The target is the IrrE N-terminal-like domain-containing protein from Clostridia.

Target sequence: MKKNIHARVKHLVQKYETRDPLRLAKYLNIHVVHKEYSHHTKGYYIKTLRNKFIVVNSTLDEYSQRIVLAHELGHAILHSSEPIYFIREYTLFPIGPYECEANKFAAELLIDDYDIKEMRYQPISYIASTLGVNEELVEYKILHMK

Starting antibody Fv, with the heavy chain (HC) and light chain (LC) each numbered sequentially: VH: EVQLQESGPSLVKPSQTLSLTCSVTGDWPTSKKASWIRKFPGNKLEYMGYIYRSFGEGYHPSLKSRISITRDTSKNQYYLQLNSVTTEDTATYYCASGLPDVWGAGTTVTVSS VL: DIVLTQSPATLSVTPGDSVSLSCRASQSINQPLHWYQQKSHESPRLLIKYSGELESGIPSRFSGSGSGTDFTLSINSVETEDFGMYFCQQIFTPIGTFGGGTKLEIK

The predicted pose of the binder on its target:
Amino acid sequence: MKKNIHARVKHLVQKYETRDPLRLAKYLNIHVVHKEYSHHTKGYYIKTLRNKFIVVNSTLDEYSQRIVLAHELGHAILHSSEPIYFIREYTLFPIGPYECEANKFAAELLIDDYDIKEMRYQPISYIASTLGVNEELVEYKILHMK
Amino acid sequence: EVQLQESGPSLVKPSQTLSLTCSVTGDWPTSKKASWIRKFPGNKLEYMGYIYRSFGEGYHPSLKSRISITRDTSKNQYYLQLNSVTTEDTATYYCASGLPDVWGAGTTVTVSS
Amino acid sequence: DIVLTQSPATLSVTPGDSVSLSCRASQSINQPLHWYQQKSHESPRLLIKYSGELESGIPSRFSGSGSGTDFTLSINSVETEDFGMYFCQQIFTPIGTFGGGTKLEIK
């Protein structure tokens, strides 16, 4: 199923007046837990019958933690049709149809199209540093803006 | 139309903290960089740092250990805090927005005993 | 660290002359370079953005060119209100450094 993830994110940001995934999780009654793991685990999303949880590996750098949180929020919003759902993330940009949707959600949430347009003359490292994300996310956003 | 105005002390003693406020009138552009820039005696400009959106911030490497830039969007203000000042911090301080294409009037701060 | 070297430090001209101000970057920065004018007791004013785009409200006698390491601000037929300081700024890095400035003064 193809989703208009750009439009979904735009509506979400307009409704809650924020692009901060932690604040969005709070407004949506999603529990966020930061916990130490080895480098093998980036985070997870857990949906039970009563609750939704996002777990972020607190040993990741700040930029990576932000990306993981936004990615898992993508699962919470886009993949909510199942009554119970569990996924563990081993990389920042996992593959697969559902994971690609969550990746796109994270890029759309953390990077406005306007930011790319305004910084069109700047190298990717400039854009990433200015926005407080890593270069891989900026590259992903640019690739998928079409 | 957006206007910026700096406010704060004109005289600060060495080792103290310099605190400046930038008050923004007009449409507060959340998509614009909010910067502090200073001009030393002798006409040298220094980009001190910026904040941008929810997560963006950056500081000049020589200031990184003692500078902080923060924002209060409910008051349409952003702030400069510069700790442990010396006479070398004597300058005219500007708040600026965007490229920057919008600048405040500037406030001169003297650091002297 | 990107260092911008502006030359000359001072340029003395008669109104009506055409002039070029130089800004040289210590490394290639492609195009993200801005030019500002600052007159006595005023705030800087953006003239040229991204090395060649004229800012709204700036007279067409101002123009900018260059890329990489060598950038030029040109003023065609200097007017009396054009005297003052001129600065270039690179915005290739998030902390955009300024050049040392060129003073444009009446001969």

Every structure and outcome here is a computed prediction, and none is a laboratory measurement.

Trial 1 makes LC I91P/T93V in CDR-L3 of the starting design, which serves as the first template. I91 rests against target Q122 and hydrogen-bonds to it through its backbone, while T93 grazes target Y126. The modelled interface deteriorates sharply, and the variant cannot be placed reliably. Proline has no backbone NH and restricts loop shape, so it may disturb the bond to Q122, but the two substitutions are not tested separately.

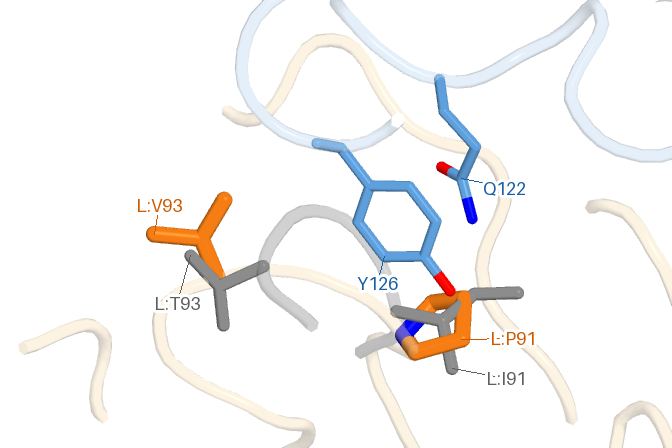
LC I91P/T93V laid onto the template's pose near target Q122 and Y126, with old side chains gray, new ones orange and target residues blue. Only one of the repeated predictions is pictured each time, with dashes for its possible hydrogen bonds; the text follows the consensus of the predictions, so the two can differ.

Trial 2 combines HC F55G in CDR-H2 with LC P94D in CDR-L3. F55 lies against target D20, P21 and R66, and P94 against target Y126. The result is a large deterioration, with no dependable binding geometry. Losing an aromatic ring and putting a charge beside Y126 could each be costly.

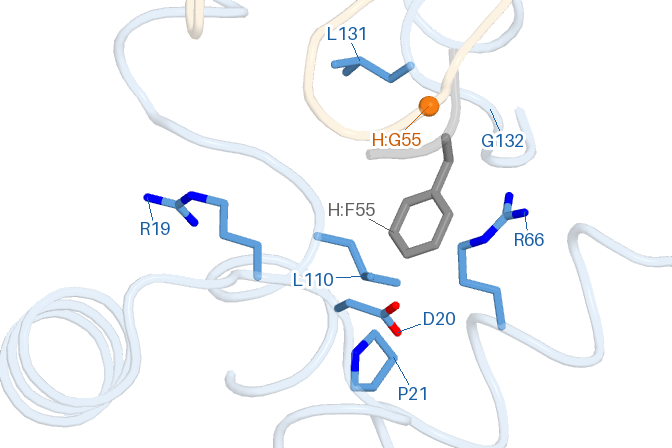
HC F55G laid onto the template's pose, with target D20, P21 and R66.

Trial 3 is HC R53K. This CDR-H2 arginine forms salt bridges with target D112 and D115, but also sits near the like charge of target R19. The modelled interface is essentially unchanged, and the template keeps arginine. Lysine preserves the salt bridges and avoids R19, while HC S31 loses touch with target Y114. A positive charge facing the aspartates seems to matter more than which residue supplies it.

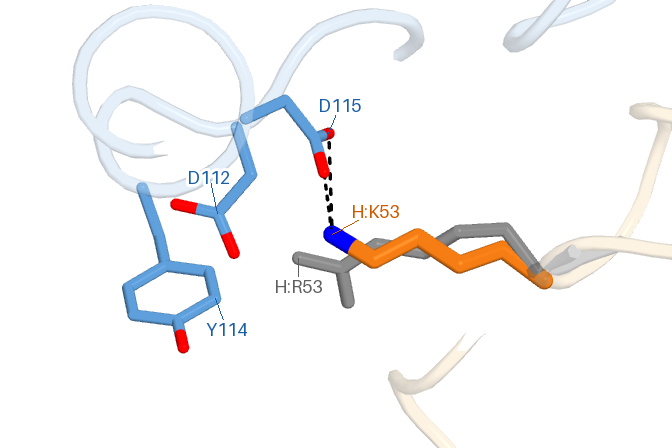
HC R53K with target D112, Y114 and D115.

Trial 4 introduces HC G56D, where CDR-H2 brushes target T130, L131 and G132 at the end of a helix. The modelled interface deteriorates greatly, leaving the antibody's position uncertain. There may be little room for a side chain here, or the loop may need a backbone shape that glycine adopts most easily.

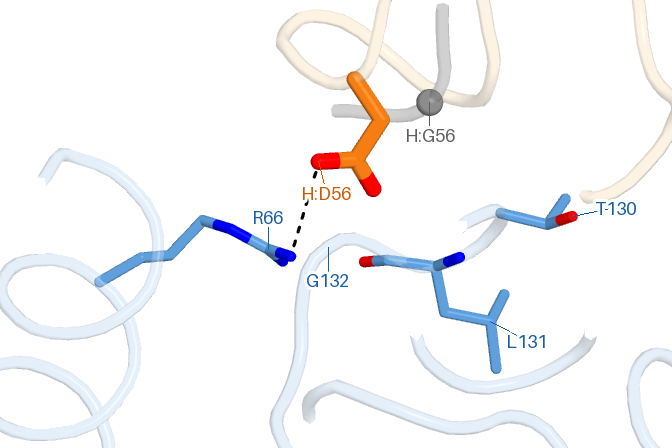
HC G56D with target T130, L131 and G132.

Trial 5 puts a neutral residue at the same lightly contacting site, with HC G56N. The modelled interface deteriorates, though less than with aspartate, and again no trustworthy arrangement emerges. Charge therefore seems to be only part of the problem, and giving up glycine probably has a cost of its own.

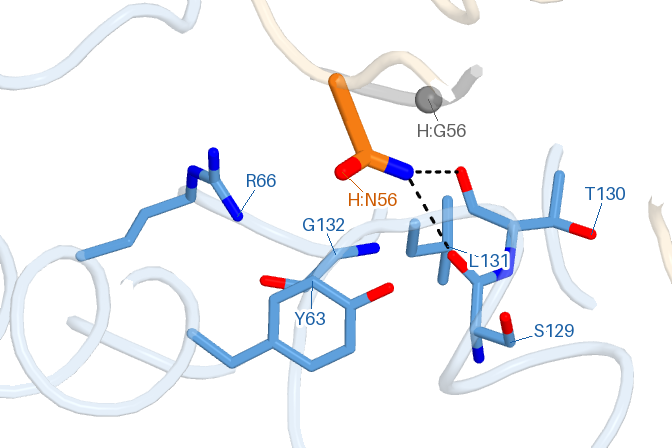
HC G56N with target S129, T130, L131 and G132.

Trial 6 tests LC T93F, enlarging the CDR-L3 residue that just reaches target Y126. A steep deterioration follows, and the model finds no convincing way to seat the variant. The ring may crowd the helix carrying Y126 or distort its own loop.

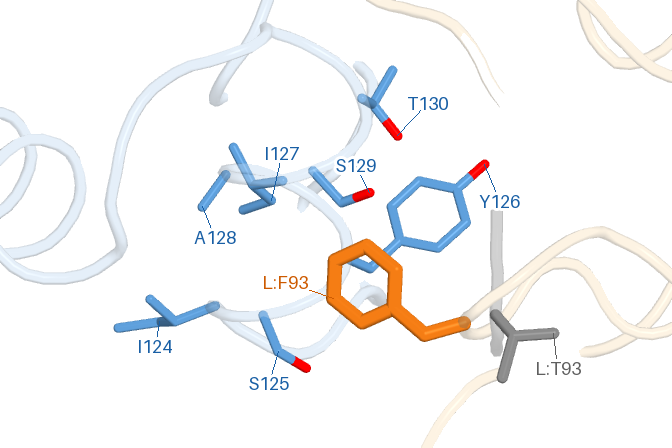
LC T93F laid onto the template's pose, with target I124 through T130.

Trial 7 pairs HC Y50H/F55L in CDR-H2. Y50 leans on target T130, and F55 covers target D20, P21 and R66. The modelled interface deteriorates severely, and the placement is too uncertain to read contacts from. Both substitutions shrink a large aromatic side chain, which probably weakens packing, but their shares of the loss are unknown.

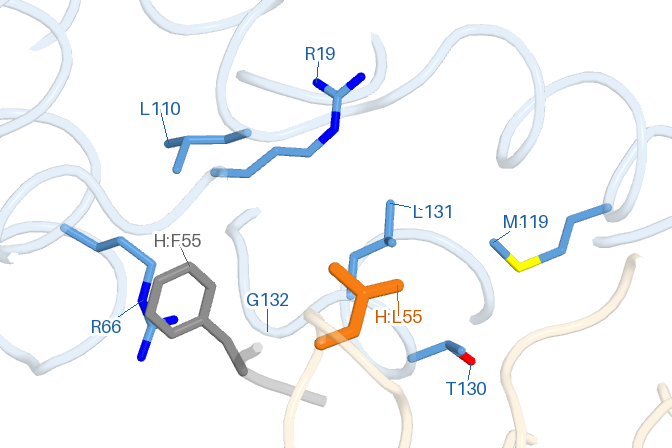
HC F55L laid onto the template's pose, with target R19, R66 and L110.

Trial 8 makes HC S54G, removing a small CDR-H2 side chain that has only glancing contact with target D20. The modelled interface deteriorates heavily and has no well-defined geometry. So faint a contact does not explain this, although glycine may leave the loop too flexible.

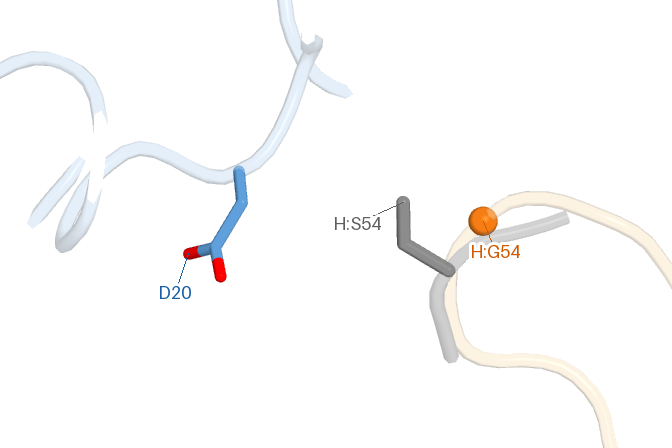
HC S54G with target D20.

Trial 9 joins HC Y52F in CDR-H2 with LC Y50W in CDR-L2. HC Y52 hydrogen-bonds to target D115 and lies against D115, T130 and L131, while LC Y50 contacts target Y121. The modelled interface improves, and both substitutions enter the template. HC F52 keeps the packing without the hydrogen bond, and LC W50 spans target Y121 and Q122. LC Q31 now meets Y121 too, and HC R53 is no longer close to target R19. Broader coverage of the Y121 loop or a better nonpolar fit at L131 could account for the gain, but neither substitution is isolated.

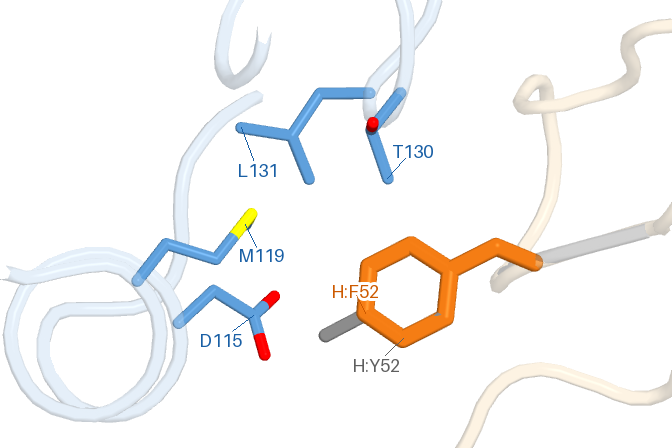
HC Y52F with target D115, M119, T130 and L131.

Trial 10 is HC S54E, at a serine with no steady target contact in the current template. The modelled interface improves greatly, and this variant becomes the template. E54 forms a salt bridge with target R23, lies along T18, and hydrogen-bonds to T18 and the backbone of R19. Its neighbour HC F55 also gains contact with R19. Glutamate appears long enough to bring its carboxylate to these donors and the positive charge, outweighing repulsion from nearby target D20.

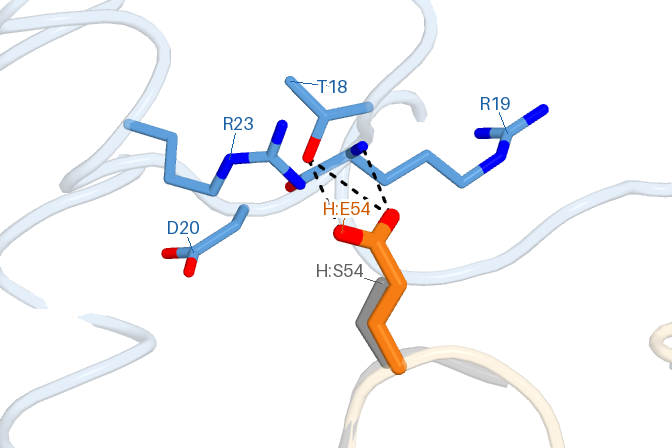
HC S54E with target T18, R19, D20 and R23.

Trial 11 makes HC F52M/E54D. F52 sits against target D115, T130 and L131, and E54 engages target T18, R19 and R23. The modelled interface deteriorates drastically, with no reliable placement. Aspartate keeps the charge but may fall short of glutamate's partners, while methionine exchanges a flat ring for a flexible chain. Either could be responsible.

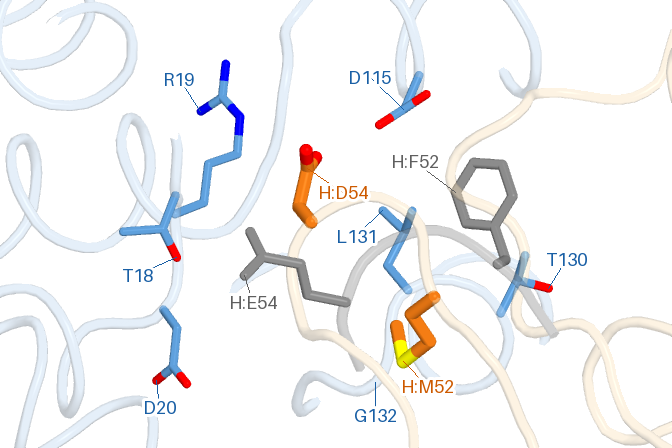
HC F52M/E54D with target T18, R19, D20, D115, T130 and L131.

Trial 12 applies HC E54N/F55Y, changing the glutamate linked to target T18, R19 and R23 and the ring that touches target R19, D20, R66 and L110. The deterioration is large, and the antibody shifts on the target. N54 contacts R19 and makes a backbone-to-backbone hydrogen bond with it, but lacks the links to T18 and R23. Y55 lies against R19, L110, D115 and L131, hydrogen-bonding to D115 and the backbone of D112.

Elsewhere, HC E57 takes up a salt bridge with target R23, HC L99 meets target Y126, and HC K33 trades its bond to Y126 for one to the backbone of target S129. HC Y50 leaves target T130, and LC Q31 leaves target Y121. The new contacts apparently do not make up for the original arrangement, and the shift cannot be assigned to either substitution alone.

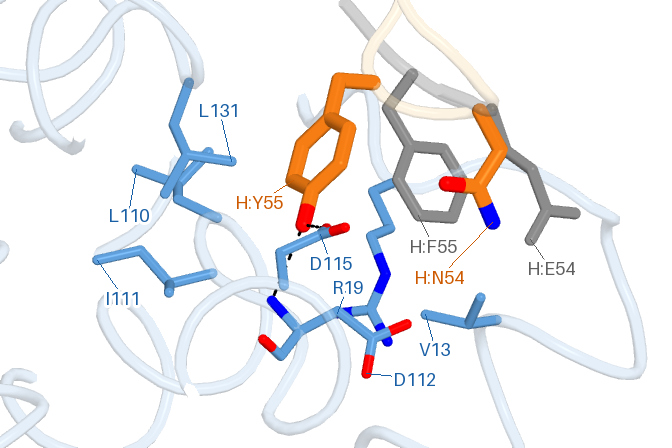
HC E54N/F55Y with the old binder laid onto the new pose, showing target R19, L110, D112, D115 and L131.

Trial 13 combines HC R53K with LC F92I. R53 bridges to target D112 and D115, and F92, in CDR-L3, rests on target P123. The modelled interface deteriorates markedly. K53 retains the salt bridges, whereas I92 only skims target P123 and Y126. Aromatic rings stack well on proline, and R53K made little difference in trial 3, so suspicion falls on F92I. That earlier test used a different template, however, so this remains an inference.

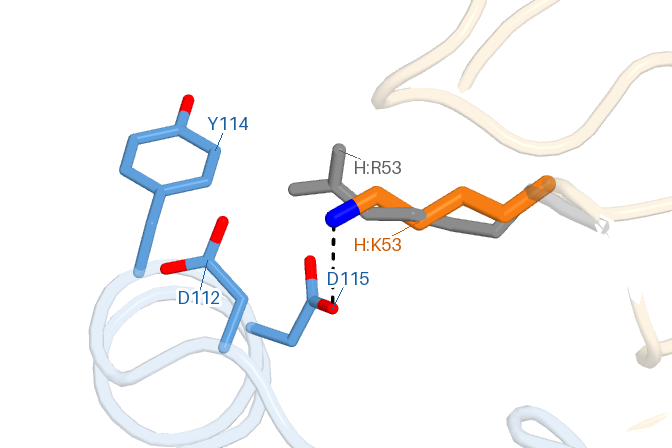
HC R53K with target D112, Y114 and D115.

Trial 14 makes HC F55G by itself, removing the ring that lies among target R19, D20, R66 and L110. The modelled interface deteriorates sharply, and the complex can no longer be predicted with confidence. This time the loss belongs to position 55 alone. Phenylalanine probably supplies a broad surface for the leucine and the long arginine side chains, and glycine may also loosen the loop.

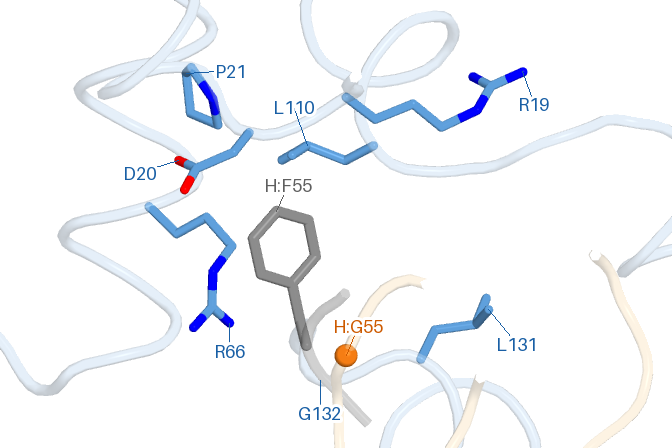
HC F55G laid onto the template's pose, with target R19, D20, R66 and L110.

Trial 15 tries LC P94I, replacing the CDR-L3 proline that sits against target Y126. The modelled interface deteriorates. I94 nevertheless reaches Y126, S129 and T130, HC K33 gains a hydrogen bond to target T130, and HC E54 is no longer close to target D20. These contacts do not explain the outcome. Proline may be valuable for holding the loop in shape.

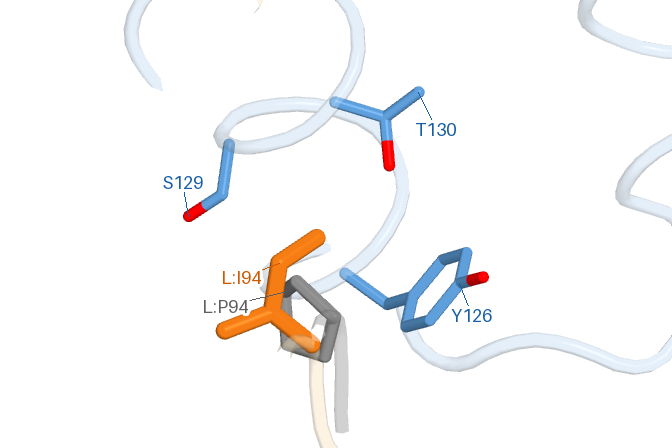
LC P94I with target Y126, S129 and T130.

Trial 16 places a charge at the same contact with target Y126, using LC P94E. Here the modelled interface deteriorates greatly, and the antibody has no secure position. Glutamate probably adds the cost of burying a carboxylate beside an aromatic ring to that of losing proline's rigidity, which would also fit P94D in trial 2.

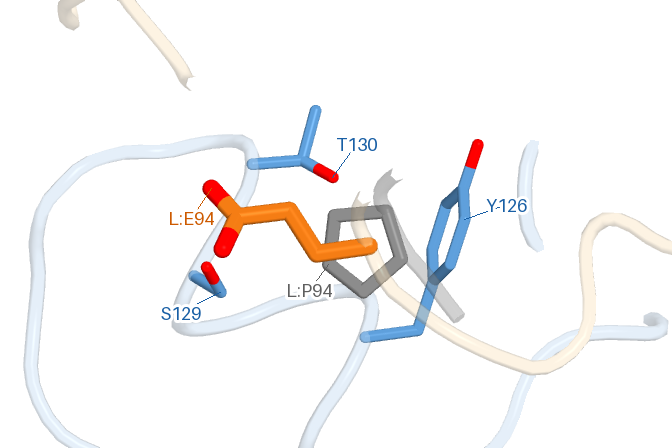
LC P94E laid onto the template's pose, with target Y126, S129 and T130.

Trial 17 is LC P32K, at a CDR-L1 proline in light contact with target Y121 and Q122. The modelled interface deteriorates substantially. K32 touches Q122 and hydrogen-bonds to the backbone of Y121, and HC E54 is no longer near target D20, but LC Q31 and W50 both lose their packing with Y121. The long lysine seems to gain its bond at the expense of its neighbours' fit.

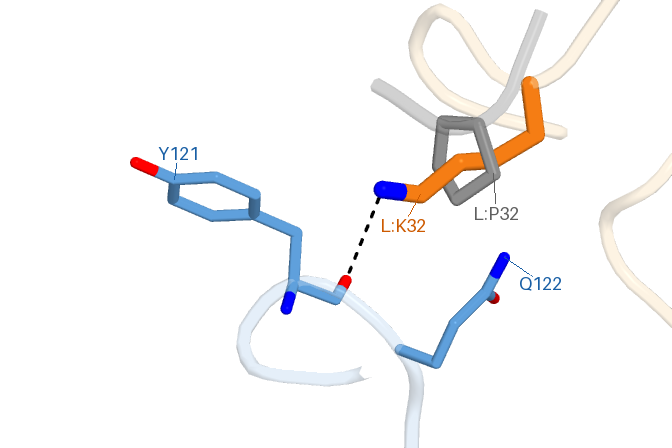
LC P32K with target Y121 and Q122.

The best design overall is the template from trial 10, carrying HC Y52F/S54E and LC Y50W. Its modelled interface is greatly improved over the start and is predicted with confidence.

Final sequences: VH: EVQLQESGPSLVKPSQTLSLTCSVTGDWPTSKKASWIRKFPGNKLEYMGYIFREFGEGYHPSLKSRISITRDTSKNQYYLQLNSVTTEDTATYYCASGLPDVWGAGTTVTVSS VL: DIVLTQSPATLSVTPGDSVSLSCRASQSINQPLHWYQQKSHESPRLLIKWSGELESGIPSRFSGSGSGTDFTLSINSVETEDFGMYFCQQIFTPIGTFGGGTKLEIK

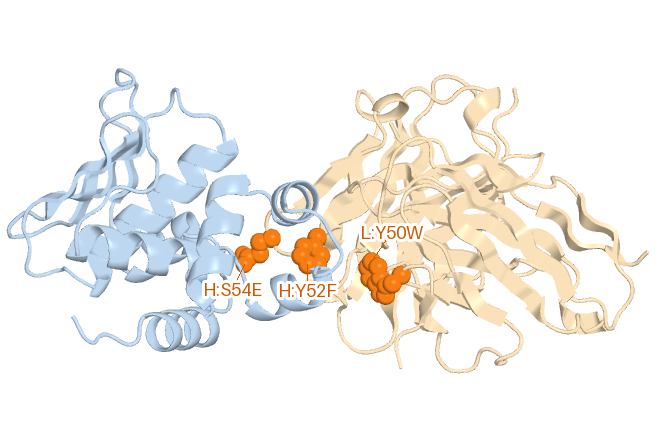
The whole final complex, with the target pale blue, the binder pale orange and the side chains that differ from the start as orange spheres.

The predictions favor a CDR-H2 that matches the target's charges and surrounds them with aromatic packing. HC 54 does best as glutamate, reaching target T18, the R19 backbone and R23. HC 53 offers a positive charge to target D112 and D115, with lysine matching arginine in the one isolated test. Phenylalanine suits HC 55, against target R19, D20, R66 and L110, and HC 52, against target D115, T130 and L131. HC Y50, K33 and S31 extend the interface to target T130, Y126 and Y114.

On the light chain, the predictions favor large rings along the target loop from Y121 to P123, with LC W50 beside Y121 and Q122 and LC F92 on P123, although the evidence for each comes from paired substitutions. LC Q31 and the backbone of LC I91 support this patch, and compact LC P94 suits target Y126.

The changes to avoid, by the same predictions, are glycine at HC 54 or 55, aspartate or asparagine in place of HC G56, a bulky ring at LC 93, and replacing LC P32 or P94, especially with a charged residue. Added contacts are a poor guide on their own, since several variants gain them while the modelled interface as a whole deteriorates.